# Designing a nanobody against an SCP domain-containing protein

The target is an SCP domain-containing protein from fabids.

Target sequence: MGFTRLYFPLSLFCFTGLVLTHVYAFPVRNPNQDFVDAHNAARAQVGVGPLSWNHTLAAYALKYANQQVTKNCEMEHSGGPYGENLAEGYGSMTGEEAVKFWLTEKQHYDYHSNSCVGDECLHYTQVVWRKSVHLGCARVKCHNGWMFVICSYYPPGNIEGQRPY

Starting nanobody, numbered sequentially along the chain: QVQLVESGGGLVQAGGSLRLSCAASGSTSSVIIMGWYRQAPGKQRELVAVINVLGKTNYADSVEGRSTISSDNAKNTVYLQLSSLKPEDTAVYYCNARRLLSSPDPGPYAYWGQGTQVTVSS

Computed backbone of the complex, before any changes:
Amino acid sequence: MGFTRLYFPLSLFCFTGLVLTHVYAFPVRNPNQDFVDAHNAARAQVGVGPLSWNHTLAAYALKYANQQVTKNCEMEHSGGPYGENLAEGYGSMTGEEAVKFWLTEKQHYDYHSNSCVGDECLHYTQVVWRKSVHLGCARVKCHNGWMFVICSYYPPGNIEGQRPY
Amino acid sequence: QVQLVESGGGLVQAGGSLRLSCAASGSTSSVIIMGWYRQAPGKQRELVAVINVLGKTNYADSVEGRSTISSDNAKNTVYLQLSSLKPEDTAVYYCNARRLLSSPDPGPYAYWGQGTQVTVSS
């Protein structure tokens, strides 16, 4: 993904001084990069190495997400061989927002016992799962106006008896 | 399991306002989206507004600008303020809660209240 930078002309005069304004064509934010950046920010907070985008996982995620379009974003795991996080939101949902949803579970993960306490935490633990190194995600808008979001992880996390970090 | 109890419905004149409340109880910590739907006689249930745990709100086009959804997390309660009410807003209003899917999944990802009637007279 490349960045385009456009310089603006120096065209505004003010008798109290020269006003320099820049018109930049900021990079079009790649929706896939939102997912990667949000994951890697959370992983860095717990000392876990970054995930990298994987096209095979992204294609898998997109194929499954497209099946949900006609099912009004039915929230059901795909049953495939990858780790998987799902989210939904009405109207819109960015990759960053989806990851923030999964990260709300951090408060339920108890590091010392390596367990979920008080409620579920497995969306959080998958996000920060050290041994998962590849990520691929998709998001689609379903016919009912909801967004369906899926991220796939390889190697899969949340292996019984293992720690995320 | 999540239980939802709506209140605040009633009869109101066109142009008036109502505040609906939805109190949630039970296993509410996994609930990430709450919202309101409505169903008029002979019509399908339609979304009105939702609010998520991050505070983001979304509204159906039919009520945007005339409704406000808000939450009181200390009371596990979500409110829908309806204003500038029209006769076509007459419906049963239902509270809805949605949770993240867990593994294993111990129950449904969505829960509904029993509804509260709103009637707008002309």

All structures and binding effects here come from computer predictions, not measurements.

## Mutant 1

Problem: What do Ile32→Tyr in the nanobody's CDR1 and Leu54→Ala in CDR2 do?

Solution: The pair is predicted to be very harmful. Both original residues touch the target's Phe101, and Leu54 also meets target Lys100. The mutant has no reliable placement, so crowding by tyrosine and lost contact from alanine are only possible explanations.

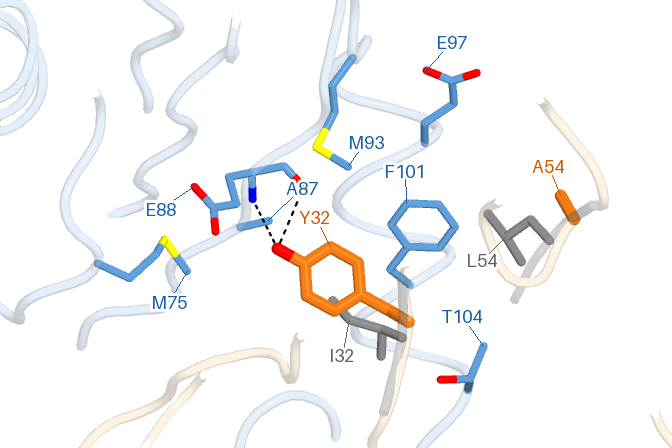
Ile32→Tyr and Leu54→Ala near target Glu88, Glu97 and Phe101, with old side chains gray, new ones orange and target residues blue. Each close-up shows one of several predicted models, with close polar atoms joined by dashes; the description keeps to bonds found in a majority of the models.

## Mutant 2

Problem: How does Ile33→Glu in CDR1 fare with Leu100→His in CDR3?

Solution: Severe harm is predicted. Ile33 lies against target Glu88 and Trp146, and Leu100 against target Trp102, Glu105 and His123. No dependable complex emerges. Polar replacements may suit these partly aromatic surfaces poorly, and Glu33 could repel Glu88.

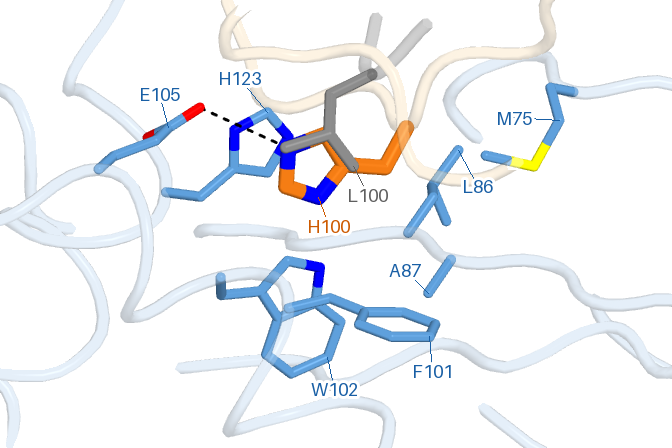
Leu100→His near target Phe101, Trp102, Glu105 and His123.

## Mutant 3

Problem: What follows from Ser29→Tyr in CDR1 and Asn52→Trp in CDR2?

Solution: This combination is predicted to be very harmful. Ser29 hydrogen-bonds to target Asp119, while Asn52 touches target Phe101. With both enlarged, the binding arrangement becomes uncertain, perhaps because one or both rings lack room.

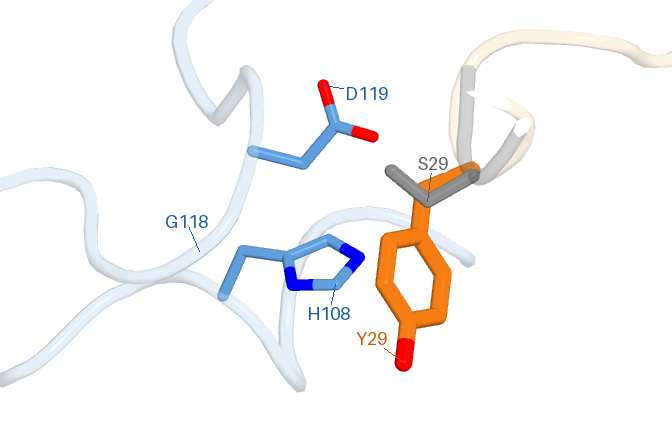
Ser29→Tyr near target His108 and Asp119.

## Mutant 4

Problem: What about Ile33→Val alone?

Solution: The mutation is predicted to be highly harmful, leaving no trustworthy placement. Valine is just one carbon smaller, which suggests that isoleucine's reach toward target Glu88 and Trp146 matters in the starting design.

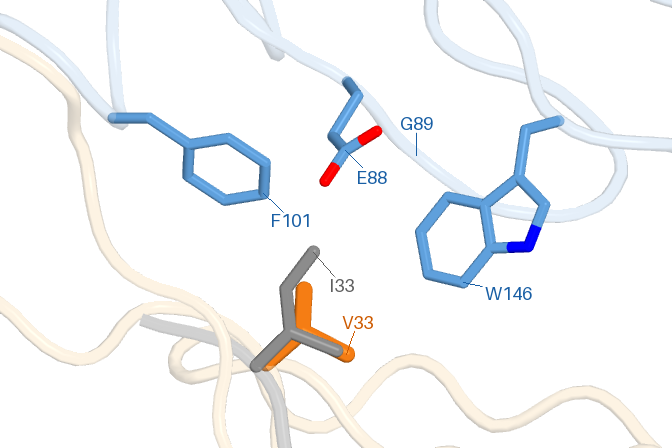
Ile33→Val near target Glu88, Phe101 and Trp146.

## Mutant 5

Problem: What does Ser30→Tyr do in CDR1?

Solution: It is predicted to be very harmful. Ser30 hydrogen-bonds to target Asp119 through its backbone, and the mutant cannot be positioned reliably. Tyrosine has the same backbone atoms, so its bulk is the likelier problem.

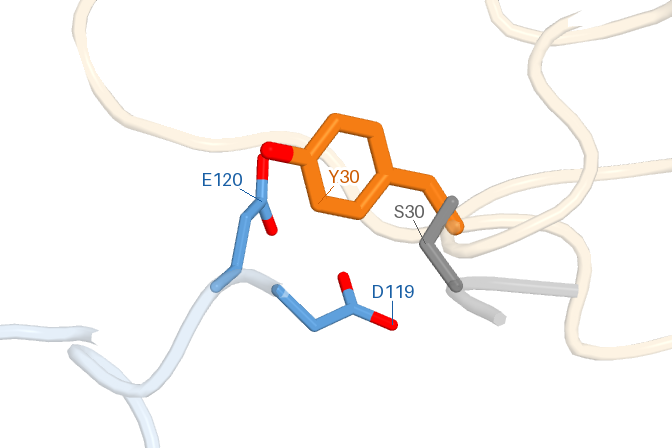
Ser30→Tyr near target Asp119 and Glu120.

## Mutant 6

Problem: How does Asn52→Ser compare with the starting design?

Solution: It is predicted to be very helpful and becomes the working design. Serine keeps the contact with target Phe101. The nanobody's Ile33 shifts from target Glu88 to Phe101, and its Ser29 gains a hydrogen bond to target His108. The smaller side chain may let the loops settle better around Phe101.

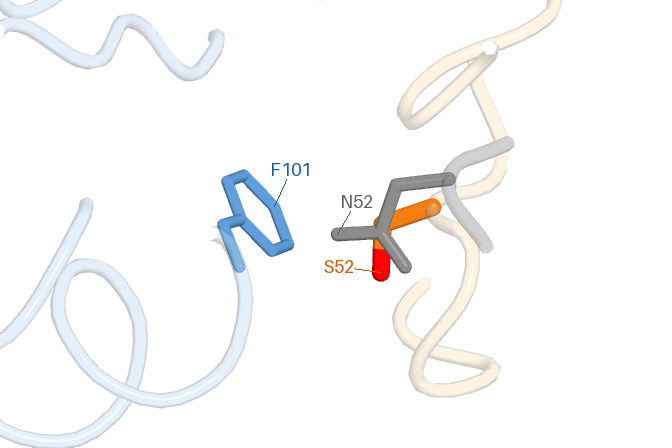
Asn52→Ser beside target Phe101.

## Mutant 7

Problem: What happens with Ser102→His and Ser103→Arg in CDR3?

Solution: The pair is predicted to be helpful, and both join the working design. His102 trades serine's hydrogen bond for packing against target Glu120. Arg103 keeps the contact with target His77 and adds a salt bridge to target Glu84. The nanobody's Ile33 regains target Glu88, and its Leu101 backbone bonds to His77. Positive charge plausibly suits this acidic region, though neither mutation is tested alone.

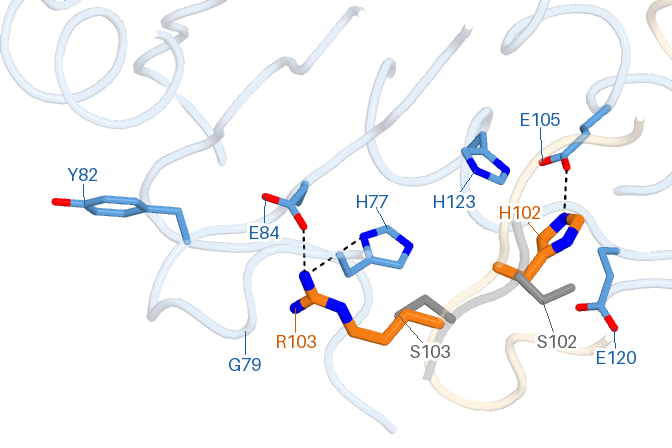
Ser102→His and Ser103→Arg near target His77, Glu84, Glu120 and His123.

## Mutant 8

Problem: What do Leu101→Arg and Pro104→Tyr do in the same loop?

Solution: Together they are predicted to be helpful and are carried forward. Arg101 preserves leucine's contact with target Met75 and backbone hydrogen bonds to target His77 and His123, while forming a salt bridge with target Glu76. Neither residue at 104 contacts the target steadily, but losing proline could reshape the loop, so the credit stays with the pair. The nanobody's Tyr109 gains a hydrogen bond to Met75's backbone, although its Asp105 approaches the like-charged target Glu120.

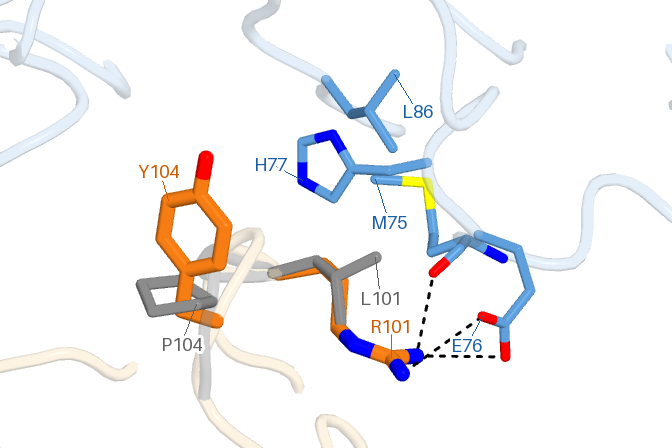
Leu101→Arg and Pro104→Tyr with target Met75, Glu76 and His77.

## Mutant 9

Problem: How does Leu54→Phe fare in CDR2?

Solution: It is predicted to be harmless, with no clear gain, so leucine stays. Phenylalanine still meets target Lys100 and Phe101 and exchanges target Glu97 for Thr104. Either hydrophobic side chain seems able to cover this helix surface.

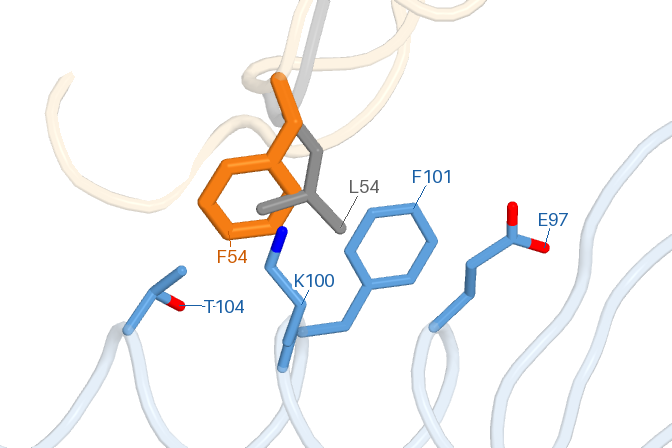
Leu54→Phe near target Glu97, Lys100, Phe101 and Thr104.

## Mutant 10

Problem: What is the effect of Leu100→Val with His102→Thr?

Solution: The prediction is one of severe harm. Leu100 nestles among target Phe101, Trp102, Glu105 and His123, whereas valine touches target Met75 and Leu86 instead. Thr102 hydrogen-bonds to target Glu120 but loses His123. The nanobody's Ile33 also leaves Phe101. Valine may be too short for leucine's pocket, though threonine could contribute to the loss.

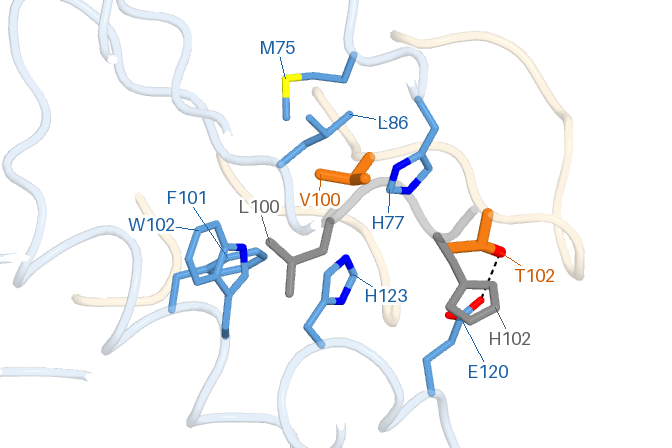
Leu100→Val and His102→Thr near target Met75, Leu86, Trp102, Glu120 and His123.

## Mutant 11

Problem: And Leu100→Tyr with His102→Lys?

Solution: These are predicted to be very harmful as well. Tyr100 touches target Met75 and His123 but loses Phe101, Trp102 and Glu105. Lys102 meets target Glu120 without a salt bridge. The nanobody shifts on the target, possibly because the pocket cannot hold tyrosine.

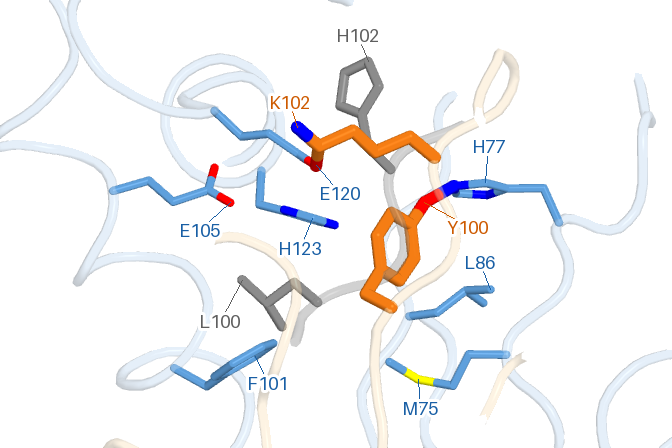
Leu100→Tyr and His102→Lys near target Met75, Phe101, Glu120 and His123.

## Mutant 12

Problem: What comes of Asn58→His in CDR2 and Arg98→Val in CDR3?

Solution: The pair is predicted to be harmful. His58 still touches target Tyr90 but lacks asparagine's hydrogen bond to its backbone. Val98 only grazes target Glu88 and Trp146, where arginine rests against both and forms a salt bridge with Glu88. Either lost polar interaction could matter.

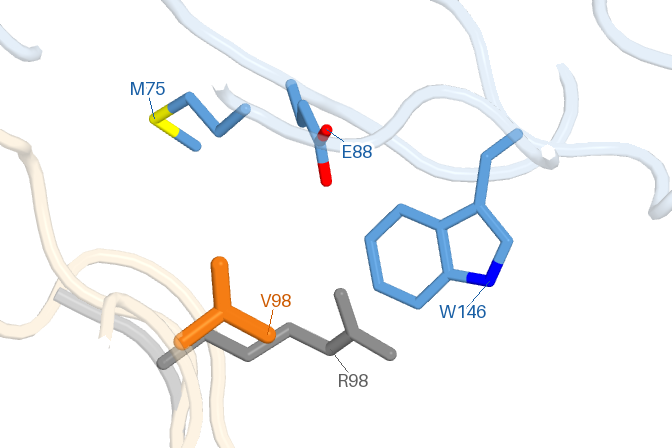
Arg98→Val near target Met75, Glu88 and Trp146.

## Mutant 13

Problem: How do Tyr59→Trp in CDR2 and Leu100→Asn fare?

Solution: They are predicted to be very harmful. Either residue at 59 merely brushes target Tyr90. Asn100 keeps target His123 and hydrogen-bonds to the backbone of target Leu86, but loses Phe101, Trp102 and Glu105. Lost hydrophobic packing is the likelier cause, since asparagine resembles leucine in size but is polar.

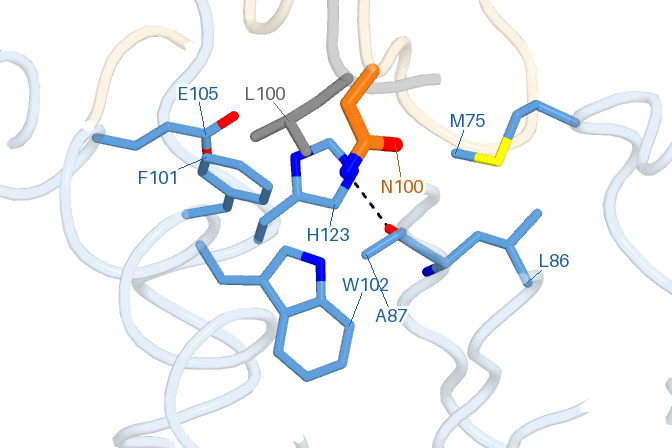
Leu100→Asn near target Leu86, Phe101, Trp102 and His123.

## Mutant 14

Problem: What does Tyr59→Val do alone?

Solution: This mutation is predicted to be harmless but no better, and is not kept. The faint contact with target Tyr90 disappears. The nanobody's Val50 gains contact with Tyr90, while its Asn58 loses the hydrogen bond there, so that bond seems dispensable.

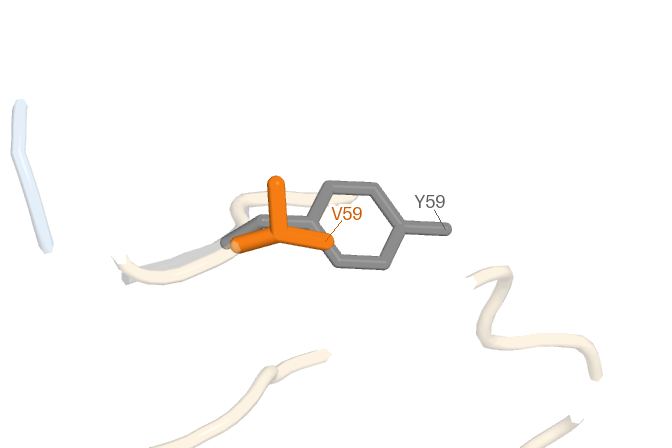
Tyr59→Val, with no target residue close enough to be drawn.

## Mutant 15

Problem: What about Ser27→Asn in CDR1?

Solution: It is predicted to be harmless, and the working design stands. Serine skims target Asp119, whereas asparagine hydrogen-bonds to it. A bond at the interface's edge may gain little over bonding to water.

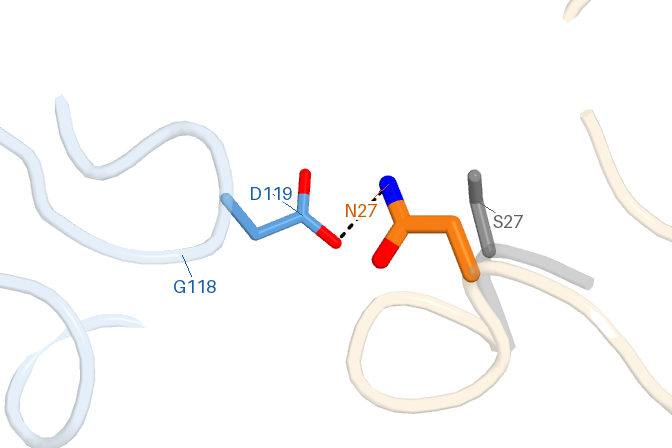
Ser27→Asn near target Gly118 and Asp119.

## Mutant 16

Problem: What follows from Ser30→Asn in CDR1 with Asp105→Gly in CDR3?

Solution: The pair is predicted to be harmless, without advantage, and is not adopted. Ser30 now only grazes target Asp119, while Asn30 hydrogen-bonds to target His108, Asp119 and the backbone of Glu120. Gly105 removes the like charge near Glu120, but the nanobody's Tyr109 loses its bond to target Met75. The contacts do not explain why these apparent gains yield nothing.

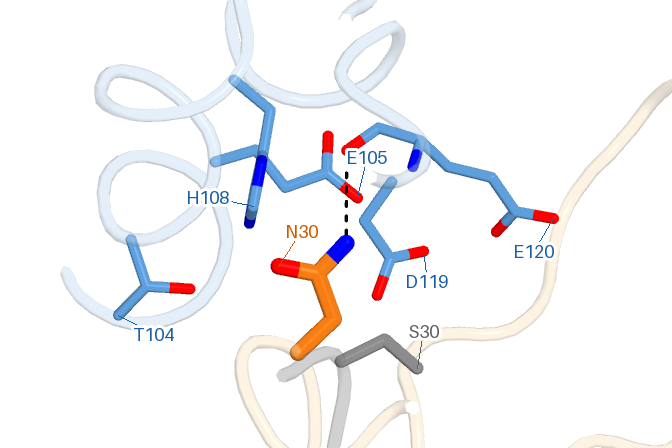
Ser30→Asn near target His108, Asp119 and Glu120.

## Mutant 17

Problem: How does Ser30→Gly combine with Leu54→Phe?

Solution: Little changes: the pair is predicted to be harmless and is not kept. Gly30 bonds to target Asp119 through its backbone, and Phe54 again swaps target Glu97 for Thr104. Position 30 appears to tolerate small residues.

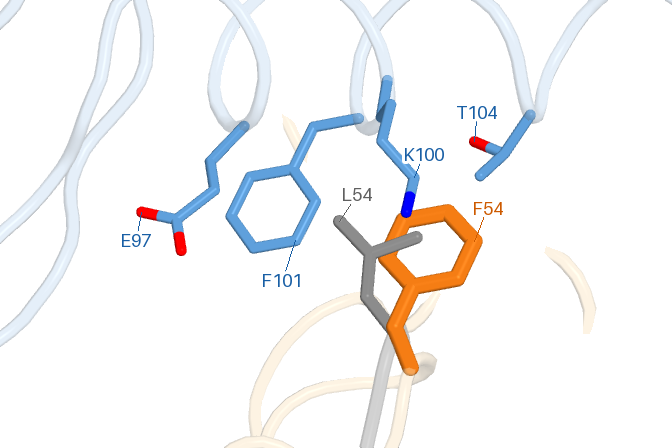
Leu54→Phe beside target Glu97, Lys100, Phe101 and Thr104.

## What the target wants

Mutant 8 is the best design, with a confidently modelled interface and predicted binding far better than the start's. It carries Asn52→Ser, Leu101→Arg, Ser102→His, Ser103→Arg and Pro104→Tyr.

Final sequence: QVQLVESGGGLVQAGGSLRLSCAASGSTSSVIIMGWYRQAPGKQRELVAVISVLGKTNYADSVEGRSTISSDNAKNTVYLQLSSLKPEDTAVYYCNARRLRHRYDPGPYAYWGQGTQVTVSS

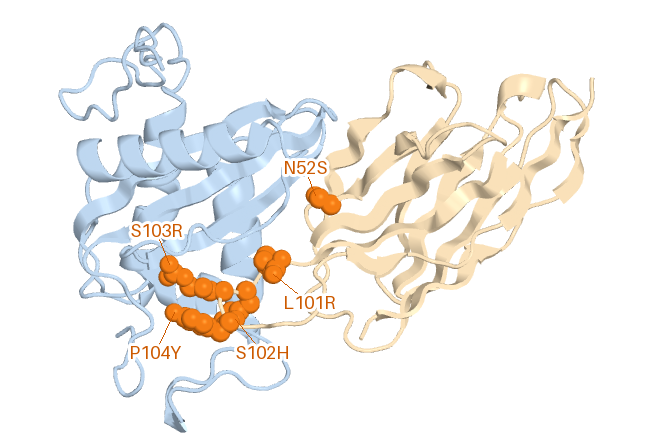
The whole final complex, with the target pale blue, the nanobody pale orange and side chains that differ from the start as orange spheres.

The predictions favor hydrophobic cover around target Phe101: isoleucine at nanobody positions 32 and 33, leucine or phenylalanine at 54, and a small serine at 52. They also favor Leu100 in the pocket by target Trp102 and His123. Every replacement tried there fares badly, although each comes with another mutation.

Around that core, the favored design meets acidic residues with positive ones. The nanobody's Lys56, Arg98 and Arg101 pair with target Glu97, Glu88 and Glu76, respectively. Its His102 lies against target Glu120, and in the final model its Arg103 bonds to the backbone of target His77, Gly80 and Tyr82 rather than to Glu84.

The predictions argue against shortening Ile33, placing a bulky ring at 30, or combining large aromatics at 29 and 52. Extra hydrogen bonds from positions 27 and 30 bring no evident predicted gain.